User: A methionine on one of the target's strands lies against both the sheet and the helix of a 63-residue minibinder. The target is the autoproteolytic subunit of translesion error-prone DNA polymerase V from Marinobacter.

Target sequence: IEKTLDLNELCIEHPAATFFVRVQGESMIEAGIFPDDVLVVDRSLRAGHGDIIIASLRSEMTVKQLHLTPPPVRLLPRNPAFAPIVLGEDDVLEVFGVVTNVVRSLRRGGKA

Starting binder: MIEITFKGKNGERFTIIIPFTEERLEFALDMAERFIKVLKKSKNIKFKLRIEYEGKIKEFEYN

How do they fit together?

Model: That residue is target Met61, touched by binder Phe6, Phe35 and Val38. Beside it, the binder's second strand pairs with the target backbone at Phe20, Arg22 and Gln24. Every structure and binding verdict here is computed rather than measured. Each mutant is compared with the parent sequence, meaning the best design so far.

User: How would you tag the P19S mutant: better, worse or tie?

Model: A predicted tie, so the parent sequence stays. Binder Pro19, in a loop, rests on target Phe20, which serine only grazes. Binder Lys9 gains a backbone hydrogen bond with target Met61, perhaps compensating.

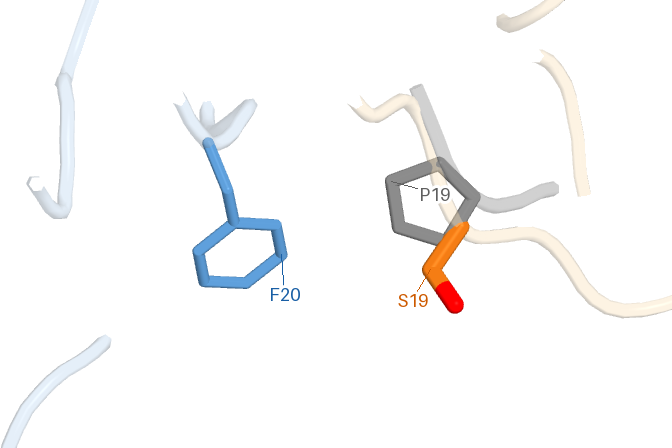
P19S beside target Phe20, with the old side chain gray, the new one orange and target residues blue. These views use one predicted model apiece and draw its polar contacts as dashes; the text follows the consensus of the predictions, so the two can differ.

User: Is binding diminished in the F6V mutant?

Model: Yes, predicted binding is diminished, and Phe6 stays. Valine on this first strand still touches target Met61, but binder Phe35 loses that contact while binder Ile16 gains it. The larger ring may organize the surrounding hydrophobic packing.

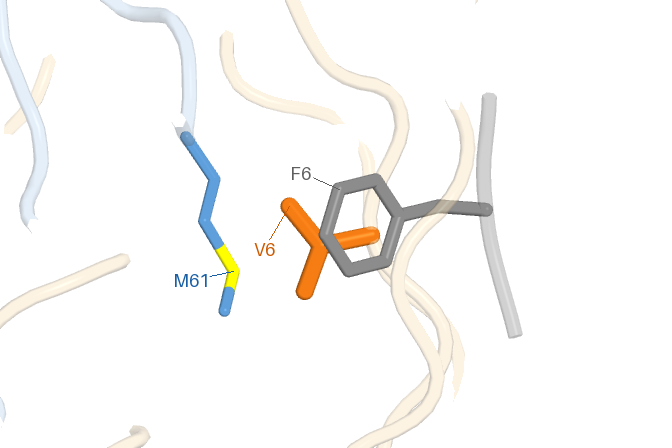
F6V beside target Met61.

User: With I17F, does the binder become less sticky?

Model: No, it is predicted to become stickier, and this mutant is now the parent sequence. This second-strand position keeps its backbone bond and packing with target Phe20, and the ring also reaches target Arg22. An aromatic face suits arginine's flat, charged group, which may explain the gain.

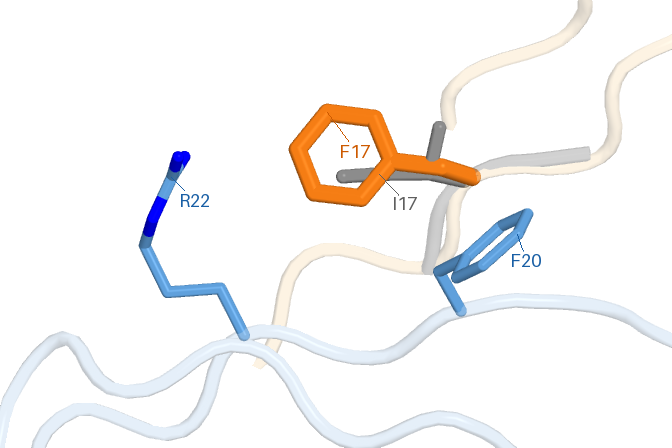
I17F with target Phe20 and Arg22.

User: Does L39Q do anything to binding?

Model: Not really; it is modelled as neutral and is not kept. Leucine and glutamine at this helix position both merely brush target Met61, so there seems little to gain or lose.

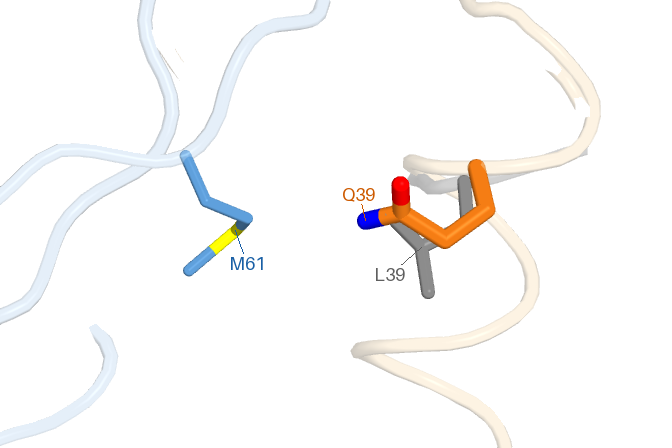
L39Q near target Met61.

User: What is the expected outcome of F14W?

Model: Probably improved binding, so Trp14 joins the parent sequence. On the second strand, phenylalanine packs against target Val23, whereas tryptophan also covers target Val21, Met61 and Thr62. Its broader ring plausibly buries more of this largely nonpolar patch, outweighing binder Glu12's lost hydrogen bonds to target Ser27.

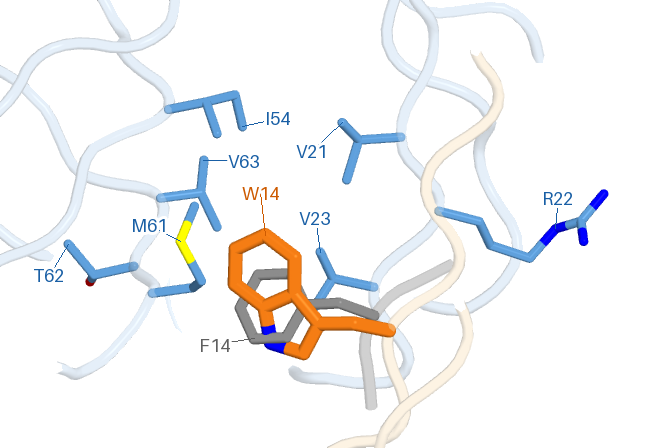
F14W among target Val21, Val23, Ile54, Met61 and Thr62.

User: Is the mutant with F17I, K37R and K41N a stronger binder?

Model: No, it is predicted to bind about as well, and the parent sequence stands. Ile17 gives up target Arg22. On the helix, position 37 has no lasting target contact and position 41 only skims target Ser59, before and after. A new salt bridge from binder Asp30 to target Arg43 might offset losing the ring.

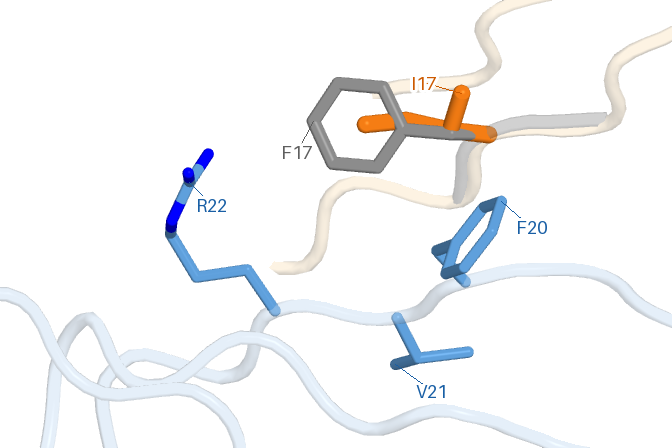
F17I with target Phe20, Val21 and Arg22.

User: Better, worse or tie for R13K?

Model: A computed tie, so Arg13 stays. Both residues lie against target Gln24 and bond to its backbone from the second strand. Either long, positive side chain apparently serves.

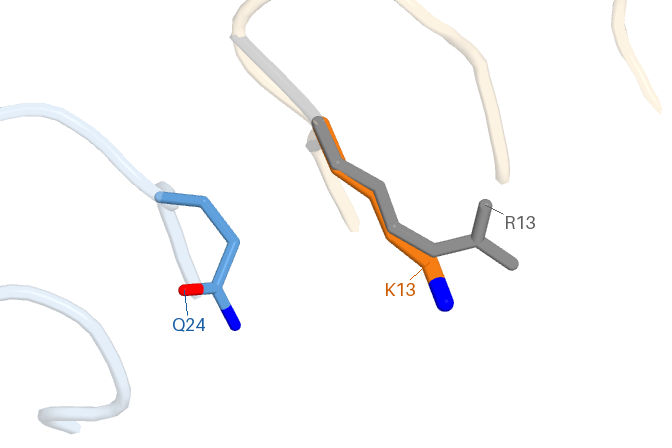
R13K beside target Gln24.

User: Does K41N alone diminish binding?

Model: No, predicted binding is essentially unchanged, and Lys41 remains. Asparagine, like lysine, hardly reaches target Ser59, suggesting that this spot contributes little.

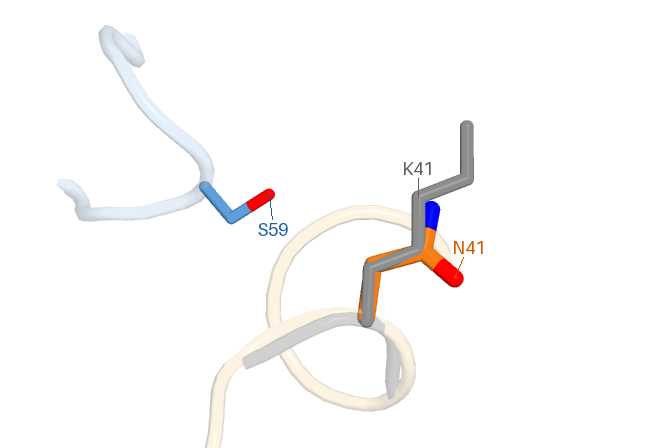
K41N near target Ser59.

User: Does W14H make the binder less sticky?

Model: Yes, far less sticky in the prediction, so Trp14 stays. Histidine only grazes target Val23 and its neighbors Arg22 and Gln24, giving up tryptophan's packing on target Val21, Val23, Met61 and Thr62. The smaller, more polar ring probably leaves that patch poorly covered.

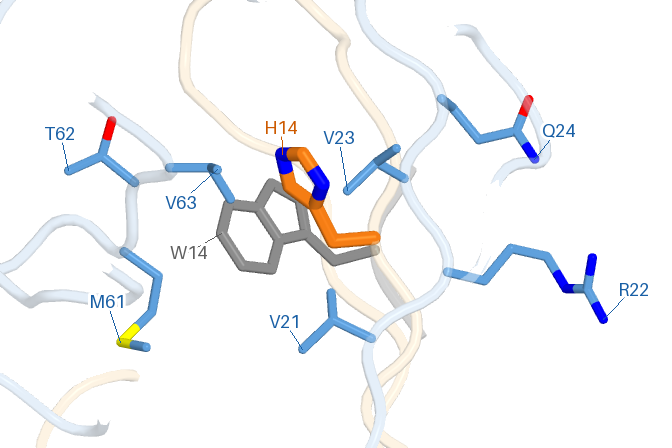
W14H with target Val21, Arg22, Val23, Gln24, Met61 and Thr62.

User: Do L25K, K37R and N44G together do anything to binding?

Model: Yes, they strengthen predicted binding, and all enter the parent sequence. Helix positions 25 and 37 and loop position 44 make no persistent target contact before or after, so direct contacts cannot explain it. Elsewhere, binder Pro19 gains target Phe19, binder Phe27 gains target Ala17, and binder Arg24 hydrogen-bonds to the backbone of target Pro15. The binder may settle differently, but no single edit can be credited.

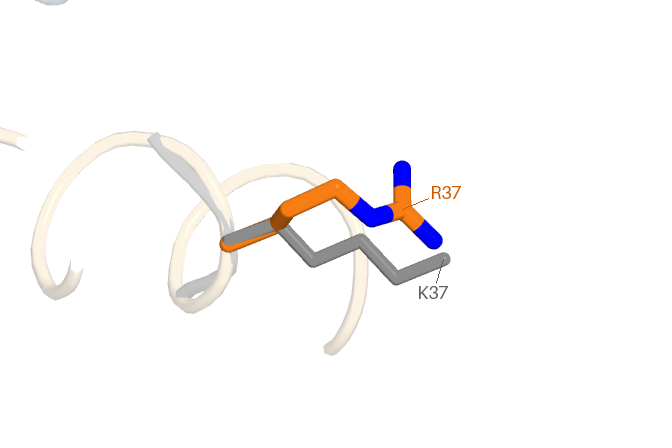
K37R, with no target residue close enough to be drawn.

User: What should I expect from F6Q, E12Y and F35Y?

Model: Greatly diminished predicted binding, so none is kept. Gln6 nearly loses target Met61, Tyr12 on the second strand loses target Val23, and Tyr35 on the helix loses target Phe19. Binder Arg13's backbone bond to target Gln24 also goes. Added polarity around target Met61 is a plausible cause, though the edits cannot be separated.

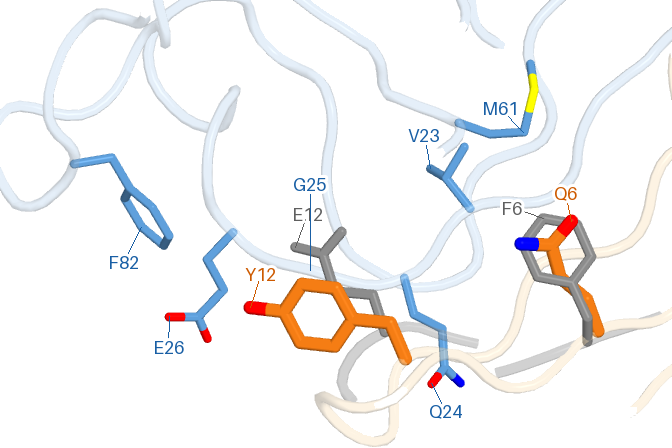
E12Y and F6Q with target Val23, Gln24, Gly25 and Met61.

User: Is the W14F, F27E and F35T mutant a stronger binder?

Model: No, it is modelled as weaker and is set aside. Phe14 misses target Val21, Ile54 and Met61, all touched by tryptophan in the current parent sequence. On the helix, Glu27 trades packing on target Ala17, Thr18 and Arg43 for a salt bridge and hydrogen bond with that arginine. Thr35 loses target Phe19 and Met61 and scarcely meets Phe96. The new charge pair apparently cannot repay so much lost packing.

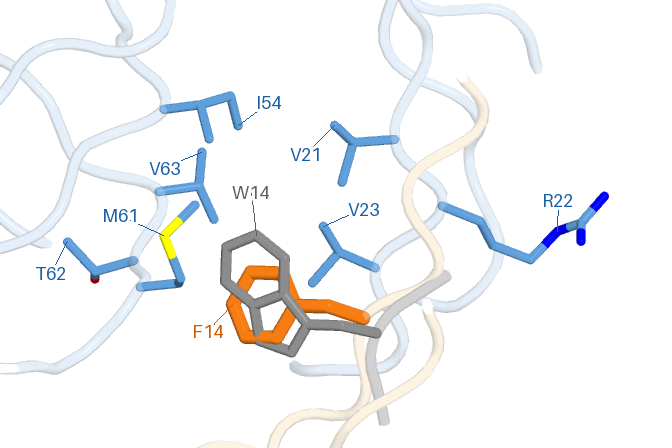
W14F among target Val21, Val23, Ile54, Met61, Thr62 and Val63.

User: Which tag fits F17M, P19D and F27M: better, worse or tie?

Model: Worse, by prediction, so the parent sequence holds. Met17 keeps target Phe20 but swaps Arg22 for Val21. Asp19 largely lets go of target Phe19 and Phe20, and Met27 retains only target Arg43. Removing rings and placing a charge beside aromatic residues could both contribute.

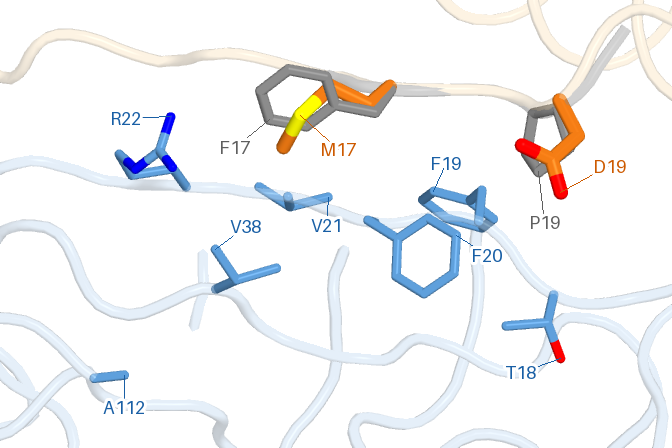
F17M and P19D with target Phe19, Phe20, Val21 and Arg22.

User: Is binding diminished with E12N, W14V and T15Y?

Model: Yes, computed binding falls, and these second-strand edits are dropped. Asn12 loses target Val23, and Val14 only skims the patch that tryptophan covers. Tyr15 keeps the backbone bond to target Arg22 and adds packing there. The shrunken residue 14 is a likely cause, consistent with W14H, but is not isolated here.

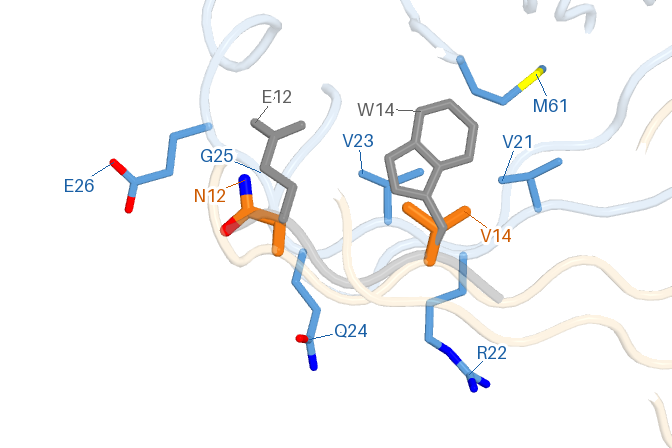
W14V and E12N with target Val21, Arg22, Val23, Gln24 and Gly25.

User: With F6M, P19A and R24H, does the binder become less sticky?

Model: Yes, it is predicted to be much less sticky, and none carries forward. Met6 still touches target Met61, but Ala19 leaves target Phe19 and Phe20. In the loop, His24 rests on target Ala16, losing arginine's packing and hydrogen bond with target Pro15. A loosened loop may be responsible, though F6M could also matter.

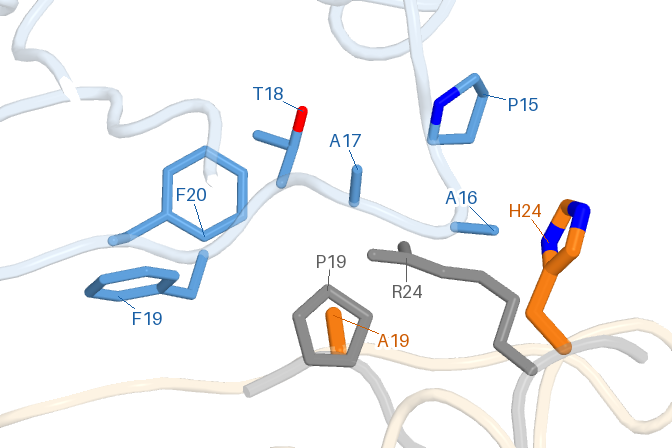
R24H and P19A with target Pro15, Ala16, Phe19 and Phe20.

User: Do R13K, D30S and F35Y affect binding at all?

Model: Yes, they weaken predicted binding and are not adopted. Lys13 keeps target Gln24, Ser30 on the helix loses a marginal touch on target Arg43, and Tyr35 retains target Phe19, Met61 and Phe96. Binder Arg34 leaves target Arg43 and bonds to the backbone of target Val95. These contacts offer no clear explanation. Since R13K alone ties in an earlier parent sequence, suspicion falls on the lost negative charge or the hydroxyl added to a nonpolar patch.

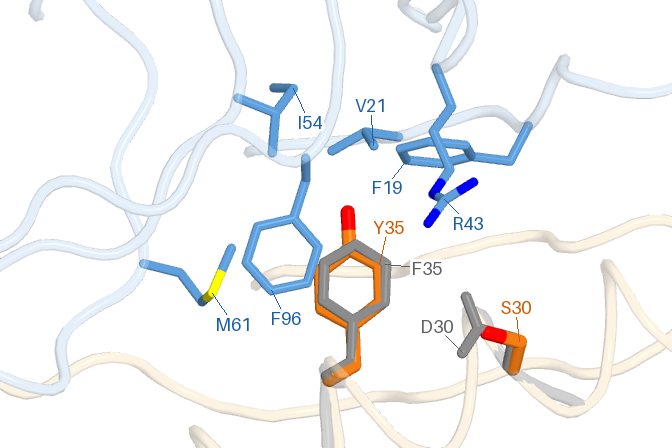
F35Y and D30S with target Phe19, Arg43, Met61 and Phe96.

User: Which design is best overall?

Model: The one carrying I17F, F14W, L25K, K37R and N44G. It is predicted to bind far better than the start, with a confidently modelled interface.

Final binder: MIEITFKGKNGERWTIFIPFTEERKEFALDMAERFIRVLKKSKGIKFKLRIEYEGKIKEFEYN

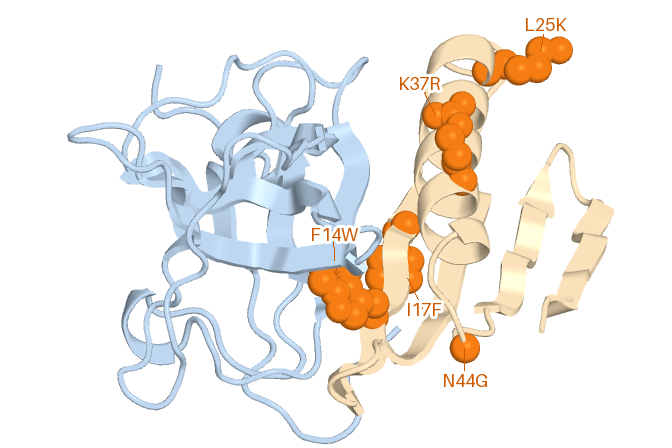
The final complex, with the target pale blue, the binder pale orange and side chains that differ from the start as orange spheres.

User: What does this target want from a binder?

Model: The predictions favor a strand whose positions 13, 15 and 17 pair with the backbone of target Gln24, Arg22 and Phe20. On that strand, they favor tryptophan at 14, spanning target Val21, Val23, Ile54, Met61 and Thr62, and phenylalanine at 17 against target Phe20 and Arg22, although isoleucine ties in one combination.

Around target Met61, they favor hydrophobic side chains, namely binder Phe6, Phe35 and Val38. Binder Pro19, Arg24 and Phe27 cover the target stretch from Pro15 to Phe20. Support for positions 24, 27 and 35 comes only from combined edits, Val38 is untested, and serine is tolerated at 19 in the starting design.

The predictions argue most clearly against smaller side chains at binder positions 6 and 14, and more tentatively against adding polar groups around target Met61 or trading aromatic packing for a salt bridge.